The target is a glutaredoxin family protein from Nevskiaceae: MATADFILLGRPECHLCEDFEAELRAHWPADGALQLRVADVDDRGEWRMRYGARIPVLLDADGEVALEGRFDLQRWQAVCARVQNRGG

The starting antibody Fv, numbered sequentially along each chain: VH: QVQLLESGAVLARPGTSVKISCKASGFTLTLSDIHWVKQRPGQGLEWIGGNYAFDGLTMYDPKFQGRVTITADTSTSTVFMELSSLRSEDTAVYYCAREPFQPFHYWGQGTLVTVSS VL: DIQMTQSPSSLSASVGDRVTITCKASQDIADAFSWYQQKPEKAPKSLIYYTDLLADGVPSRFSGSGSGTDYTLTISSLQPEDFATYYCLQELDFLVTFGGGTKVEIK

A model of the two together, with the target as the first chain:
Amino acid sequence: MATADFILLGRPECHLCEDFEAELRAHWPADGALQLRVADVDDRGEWRMRYGARIPVLLDADGEVALEGRFDLQRWQAVCARVQNRGG
Amino acid sequence: QVQLLESGAVLARPGTSVKISCKASGFTLTLSDIHWVKQRPGQGLEWIGGNYAFDGLTMYDPKFQGRVTITADTSTSTVFMELSSLRSEDTAVYYCAREPFQPFHYWGQGTLVTVSS
Amino acid sequence: DIQMTQSPSSLSASVGDRVTITCKASQDIADAFSWYQQKPEKAPKSLIYYTDLLADGVPSRFSGSGSGTDYTLTISSLQPEDFATYYCLQELDFLVTFGGGTKVEIK
Repeated sequence: MATADFILLGRPECHLCEDFEAELRAHWPADGALQLRVADVDDRGEWRMRYGARIPVLLDADGEVALEGRFDLQRWQAVCARVQNRGG
Repeated sequence: QVQLLESGAVLARPGTSVKISCKASGFTLTLSDIHWVKQRPGQGLEWIGGNYAFDGLTMYDPKFQGRVTITADTSTSTVFMELSSLRSEDTAVYYCAREPFQPFHYWGQGTLVTVSS
Repeated sequence: DIQMTQSPSSLSASVGDRVTITCKASQDIADAFSWYQQKPEKAPKSLIYYTDLLADGVPSRFSGSGSGTDYTLTISSLQPEDFATYYCLQELDFLVTFGGGTKVEIK
């Protein structure tokens, strides 16, 4: 079985998406509490319309954009703090 | 808590229209997609259409195009489905469902529409 | 227009059995695929989304798999509360299609 706390939207052959994922994984909490799914932005019509020109896009469990474009460590740390504070 | 509350059961005559409401609470309607699903007695689920609120887009299954209108009133956090030119095969339960991160994770309780003369 | 062919339409099984339900799409749907459970006179309940992700509150005996046109729901050890009708759904584009359903009954 699998679960996800975040979904990272991108495309194959997207160098910016690859770089973002590498940075995100390098700064991913080590405790295993959070789960990441990588997905193709073209897998759903609304993803393609909303995010297709904006990838890479990281969505949280509520479907809100947590991070996008270029990885920003300070923003990622703030996202992690909000998730830990809310339990979700 | 996230809730979808639908309007009450309707008894309608053929050839008339019905408008069903789906009131949302516990989330922001303008960031959420609300869909409508039909189920005739003893039958399977059938998608009618969806209001993609963020995109300002409403989509319908071709079988319902022209007879159904889905609208939203963000000031009251309510989505509506109006079905016109009612016929006996429109007798069904109509569900609204919310699609945030997990498609169709939250469902209304269903609205029974009975079409009879 | 994408067609979803779900099989079997019904099956009989005993508590503890491994149950497998399949859906075949008329074209590649790129993992835009989910599974729902419905009990009589109740609204459907989400089980699996994005092919293999477990929805909140769903027991781990449920799992999804597949790719392209062929998708599978598996119940590893059927429980009394699992006797229900199951539906697949695709949403690759803005148009959504349900499968015809699979009724799981007590043997």

Nothing here was measured in the lab; all structures and binding effects are computational predictions.

The first variant was L:Glu91→Thr, in CDR-L3 (H: and L: mark the antibody's heavy and light chains, and target residues have no prefix). The starting design had no reliable placement on the target, so the glutamate had no assignable partners. The mutation was expected to hurt. Trading the acid for a small, neutral side chain left the placement uncertain, and the starting sequence was kept.

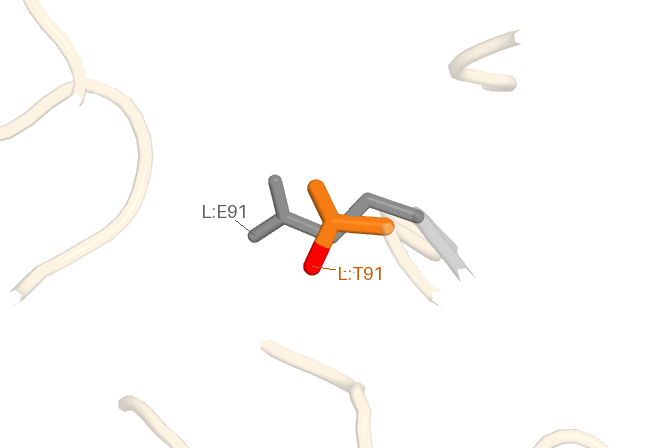
L:Glu91→Thr, with the old binder overlaid on the new pose, the old side chain gray and the new one orange; target residues, blue in close-ups, are too distant to appear here. In every panel, a dashed line is a polar contact in that particular model; the text goes by what most predictions agree on, which may be fewer bonds.

H:Asp33→Leu replaced a CDR-H1 acid, whose contacts were likewise unknown, with a hydrophobic residue of similar shape. This was also expected to hurt relative to the start. No dependable binding mode emerged, so there were no contacts to explain the result.

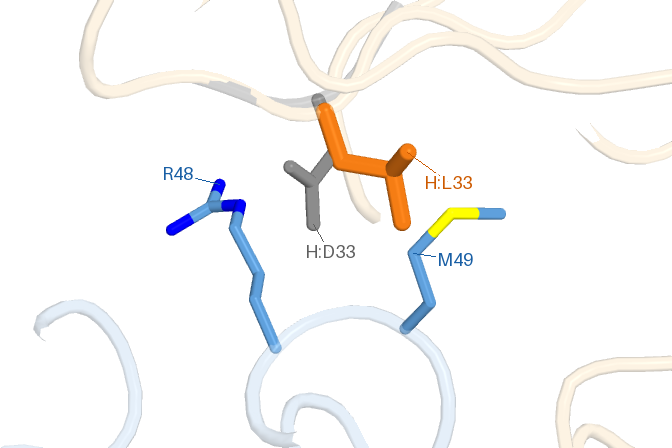
H:Asp33→Leu with target Arg48 and Met49, the old binder overlaid on the new pose.

L:Glu91→Leu put a nonpolar side chain in place of the CDR-L3 glutamate, which still had no defined neighbors on the target. It was expected to hurt, and the complex remained unresolved. Two different ways of removing this charge had now failed to improve the starting design.

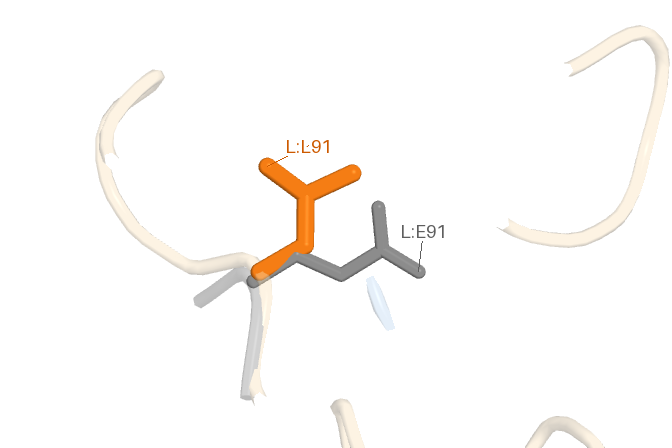
L:Glu91→Leu, the old binder overlaid on the new pose, with no target residue close enough to draw.

H:Asp33→Phe + H:Phe101→Val + L:Leu53→Ile added a ring to CDR-H1, removed one from CDR-H3 and moved a side-chain branch in CDR-L2. None of the original residues had trustworthy contacts. Together, the mutations were expected to hurt. The variant could not be placed reliably either, and the individual effects could not be separated.

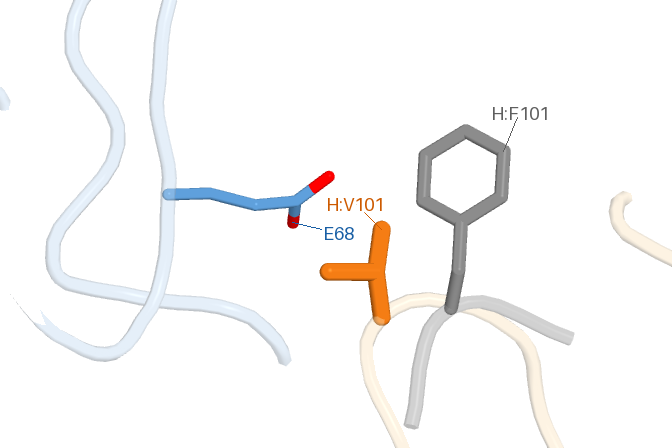
H:Phe101→Val with target Glu68, the old binder overlaid on the new pose.

Next came H:Asp33→Phe + H:Pro100→Thr + L:Glu91→Thr, which removed two acids and a CDR-H3 proline, all without known partners. The combination was expected to hurt. Replacing proline generally frees the backbone, but with the antibody's position still in doubt, no structural cause could be assigned.

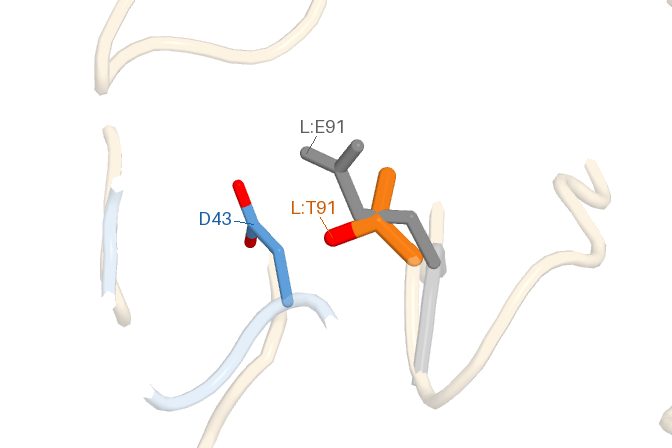
L:Glu91→Thr with target Asp43, the old binder overlaid on the new pose.

H:Asp55→Glu lengthened a CDR-H2 side chain by one methylene while preserving its charge. What the aspartate touched in the starting design was unknown. The longer acid was expected to hurt, and it gave no credible model of the complex from which to infer why.

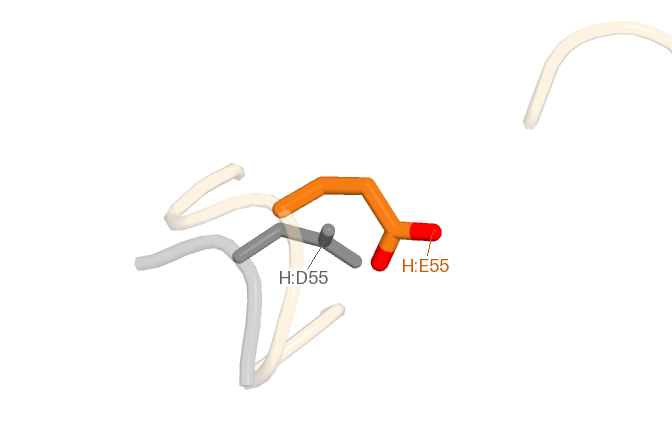
H:Asp55→Glu, the old binder overlaid on the new pose, with no target residue within drawing range.

H:Leu31→Met + H:Glu99→Thr + L:Leu54→Val reshaped hydrophobic residues in CDR-H1 and CDR-L2 and neutralized an acid in CDR-H3, again with no established contacts to go on. This set was expected to hurt. Its orientation on the target stayed uncertain, and the starting sequence remained the best design so far.

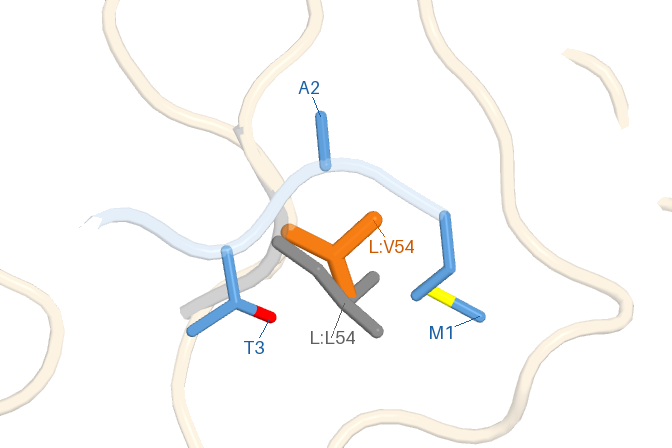
L:Leu54→Val with target Met1, Ala2 and Thr3.

H:Pro100→Thr + H:Phe101→Val + L:Leu92→Arg changed adjacent CDR-H3 residues and added a positive charge to CDR-L3. None of the three old side chains had assignable partners. The variant was expected to help greatly, and it became the best design so far.

The antibody now had a well-defined predicted position. H:Thr100 hydrogen-bonded to the backbone of target Ala61 and rested against Asp62. H:Val101 sat against a hydrophobic patch formed by Ile7, Leu59 and Ala61, while its backbone hydrogen-bonded to Arg44. L:Arg92 lay against Asp43, hydrogen-bonded to the backbones of Asp42 and Asp43, and made a main-chain hydrogen bond with the backbone of Gly45.

A compact valine plausibly suited the patch, and arginine has the reach and the hydrogen-bond donors to engage exposed carbonyls. Still, no single mutation could take the credit. Each heavy-chain mutation had already appeared in an unfavorable combination, and the arginine was never tried alone. All three were carried forward.

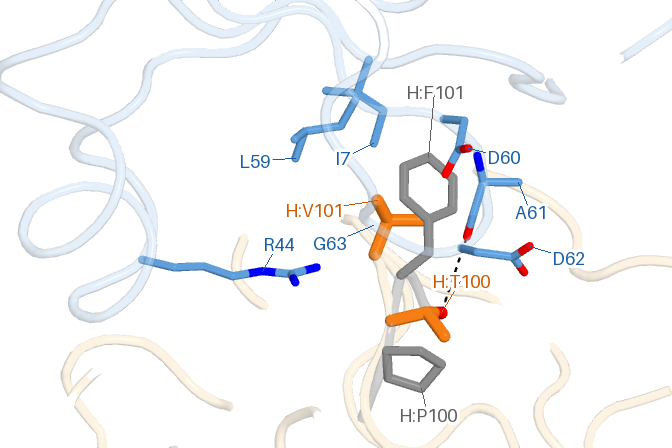
H:Pro100→Thr + H:Phe101→Val with target Ile7, Arg44, Leu59, Asp60, Ala61, Asp62 and Gly63.

On that background, H:Glu99→Arg reversed a charge in CDR-H3. The glutamate had formed a salt bridge with target Arg44 while sitting near the like-charged Glu46. The reversal was expected to hurt and was not kept. Arginine paired with Glu46 but now faced the positive Arg44. Elsewhere, H:Leu57 lost contact with Met49, and L:Glu91 was no longer close to Glu46. With opposite charges side by side on the target, the mutation exchanged one attraction and repulsion for another, and the original pairing with Arg44 was probably the more useful one.

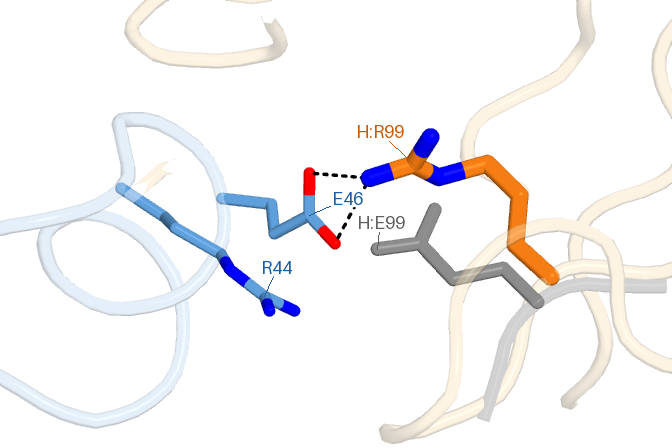
H:Glu99→Arg with target Arg44 and Glu46.

H:Asp33→Phe was then tried alone, replacing an aspartate that formed a salt bridge with target Arg50. It was expected to hurt badly. The ring leaned on Glu46, and new contacts appeared between H:Tyr52 and Arg50 and between L:Glu91 and Arg44. However, the original salt bridge was gone, H:Asp55 lost both its own bridge to Arg50 and its contact with Met49, and the H:Val101 backbone bond to Arg44 disappeared. The likely lesson was that extra packing could not replace the pair of acids holding Arg50.

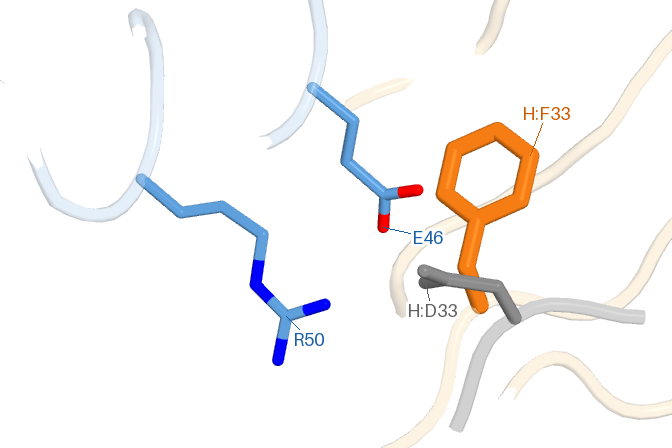
H:Asp33→Phe with target Glu46 and Arg50.

L:Leu53→Ile altered a CDR-L2 residue that lay against target Ala2, Thr3, Ala4 and Arg37. The swap was expected to hurt, so leucine stayed. Isoleucine kept the other partners but no longer reached Ala2, although L:Tyr50 gained a hydrogen bond to the backbone of Asp40. Branching closer to the backbone may have made it a poorer match for the target's N-terminal segment, despite its equal size.

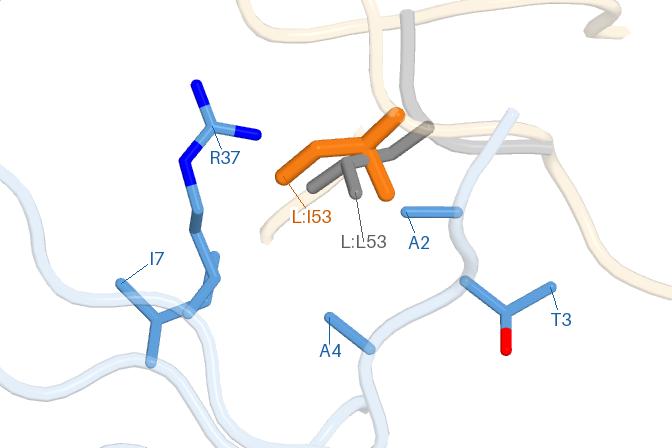
L:Leu53→Ile with target Ala2, Thr3, Ala4, Ile7 and Arg37.

H:Val101→Ala + L:Asp52→Ala + L:Leu53→Ala shortened three side chains. The valine had covered Ile7, Leu59 and Ala61, the aspartate had formed a salt bridge with Arg37, and the leucine had touched the N-terminal segment and Arg37. This variant was expected to hurt severely, and it no longer had a reliable position on the target. Methyl groups presumably could not supply the lost packing and charge pairing, though the share of each mutation was unknown.

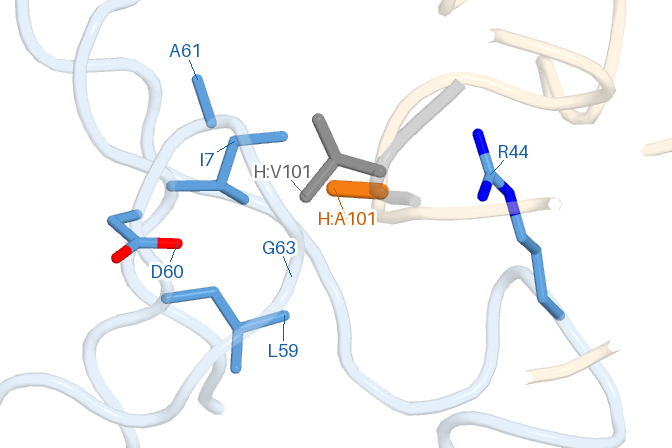
H:Val101→Ala overlaid on the earlier design's pose, with target Ile7, Arg44, Leu59, Asp60, Ala61 and Gly63.

L:Asp31→Leu + L:Asp52→Glu + L:Phe94→Trp involved all three light-chain loops. L:Asp31 had been near the like-charged Asp43, L:Asp52 had paired with Arg37, and L:Phe94 had rested on Gly45, Glu46 and Met49. The trio was expected to hurt a great deal.

The new leucine only grazed Arg37 and Asp43, the glutamate preserved the salt bridge, and the tryptophan retained Glu46 and Met49 but not Gly45. H:Asp55 and H:Leu57 both lost contact with Met49, and H:Val101 lost its backbone bond to Arg44. The larger indole might have disturbed the packing around Met49, but it was not tested separately.

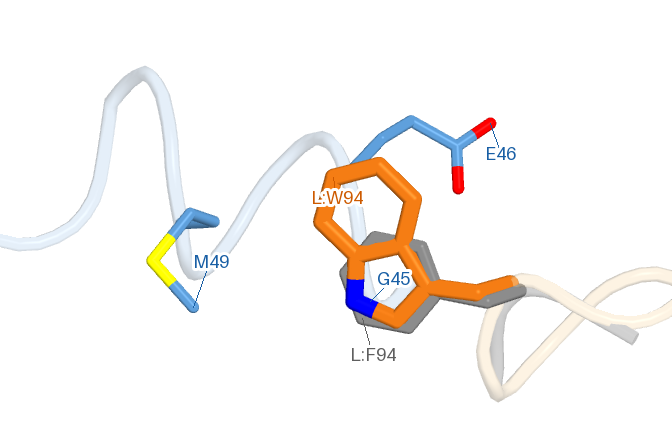
L:Phe94→Trp with target Gly45, Glu46 and Met49.

L:Glu91→Thr was next made in the design carrying H:Thr100, H:Val101 and L:Arg92, where the glutamate sat close to target Glu46. Here the mutation was expected to help, giving a new best design so far. L:Thr91 hydrogen-bonded through its backbone to Arg44, and L:Ala32 came into contact with that arginine, while the H:Val101 backbone bond to it was lost.

Relief of repulsion from Glu46, along with a rearranged fit around Arg44, was the likely explanation. The same mutation had been unfavorable in the starting design, which suggested that its value depended on the surrounding interface already being in place.

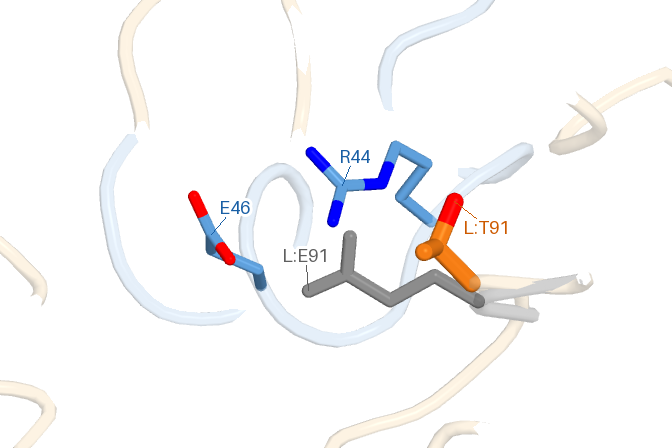
L:Glu91→Thr with target Arg44 and Glu46.

With that threonine carried forward, the next variant was H:Asp55→His + L:Tyr50→Lys + L:Thr91→Arg. The aspartate had touched Met49 and formed a salt bridge with Arg50. The tyrosine had lain against Arg37, Ala39, Asp43 and Trp47, hydrogen-bonding to Asp43, and the threonine's backbone had bonded to Arg44. These mutations were expected to hurt substantially, and no dependable binding mode remained. Removing an acid and adding positive charges near three target arginines probably caused repulsion, although losing the tyrosine ring could have mattered as much.

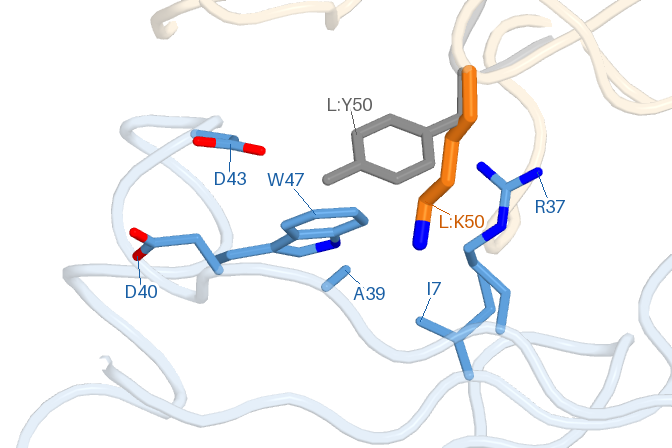
L:Tyr50→Lys overlaid on the earlier design's pose, with target Ile7, Arg37, Ala39, Asp40, Asp43 and Trp47.

H:Val101→Tyr put an aromatic side chain where valine had contacted Ile7, Leu59 and Ala61. On its own, it was expected to hurt greatly. The antibody could no longer be placed with confidence, most likely because the patch could not accommodate a large ring with a polar tip. That reading was consistent with the uncertain placement of every design carrying phenylalanine here.

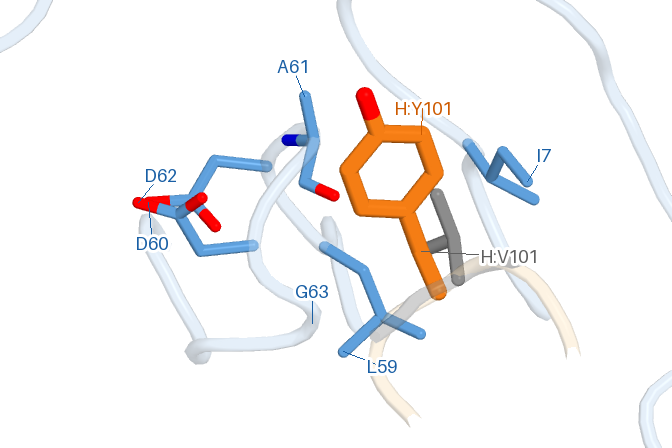
H:Val101→Tyr overlaid on the earlier design's pose, with target Ile7, Leu59, Asp60, Ala61, Asp62 and Gly63.

L:Tyr50→Met + L:Leu53→Pro + L:Phe94→Gly changed the tyrosine lying over Arg37, Ala39, Asp43 and Trp47, the leucine beside the target's N-terminal segment and Arg37, and the phenylalanine on Gly45, Glu46 and Met49. The result was expected to hurt severely, and the modelled complex became unreliable. Losing two rings presumably removed much of the packing surface, while proline and glycine may also have altered the loop shapes. These effects could not be told apart.

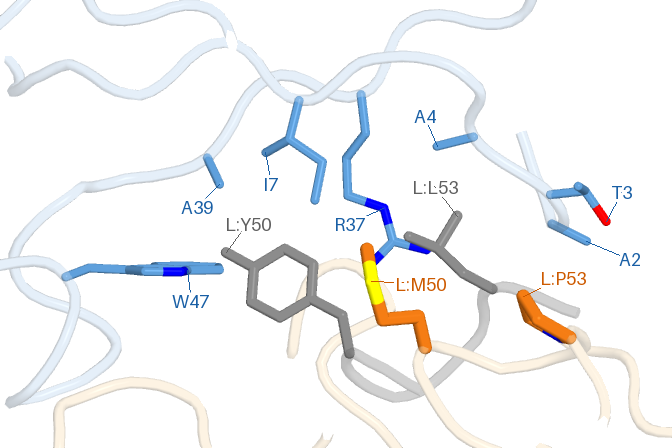
L:Tyr50→Met + L:Leu53→Pro with target Ala2, Thr3, Ala4, Ile7, Arg37, Ala39 and Trp47.

The best design overall carried H:Pro100→Thr + H:Phe101→Val + L:Glu91→Thr + L:Leu92→Arg. It had a confidently modelled interface and was predicted to be a far better binder than the start.

Its sequence: VH: QVQLLESGAVLARPGTSVKISCKASGFTLTLSDIHWVKQRPGQGLEWIGGNYAFDGLTMYDPKFQGRVTITADTSTSTVFMELSSLRSEDTAVYYCARETVQPFHYWGQGTLVTVSS VL: DIQMTQSPSSLSASVGDRVTITCKASQDIADAFSWYQQKPEKAPKSLIYYTDLLADGVPSRFSGSGSGTDYTLTISSLQPEDFATYYCLQTRDFLVTFGGGTKVEIK

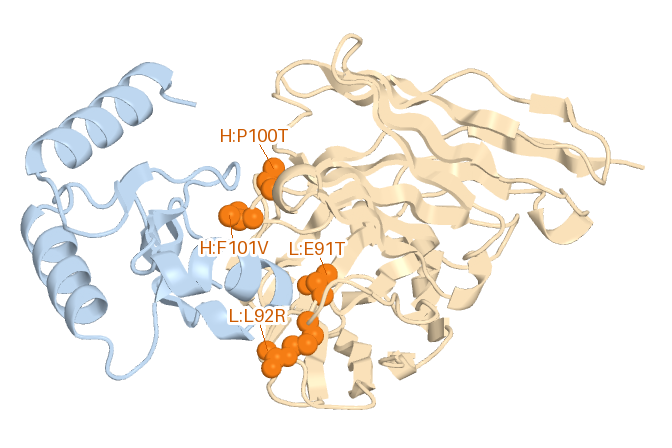
The whole final complex, with the target pale blue, the antibody pale orange and the side chains that differ from the start as orange spheres.

For this target, the predictions favored a compact hydrophobic residue, H:Val101, against Ile7, Leu59 and Ala61, with the small, polar H:Thr100 beside Asp62. They also favored a long hydrogen-bond donor, L:Arg92, at the backbone of Asp42 and Asp43, although these three showed their benefit only as a group. Once they were present, a small, neutral L:Thr91 was preferred to an acid near Glu46.

Around that core, the models favored acids facing the target's arginines: H:Asp33 and H:Asp55 for Arg50, H:Glu99 for Arg44, L:Asp52 for Arg37 and L:Asp93 for Arg48. Single mutations in the defined interface supported H:Asp33 and H:Glu99, whereas L:Asp93 was never varied. The aromatic L:Tyr50 and L:Phe94, changed only in combinations, supplied broad packing, and leucine was preferred to isoleucine at L:53.

The predictions argued against a large ring at H:101, a hydrophobic replacement for H:Asp33, positive charge in place of the acids that pair with arginines, and trimming several packing side chains at once.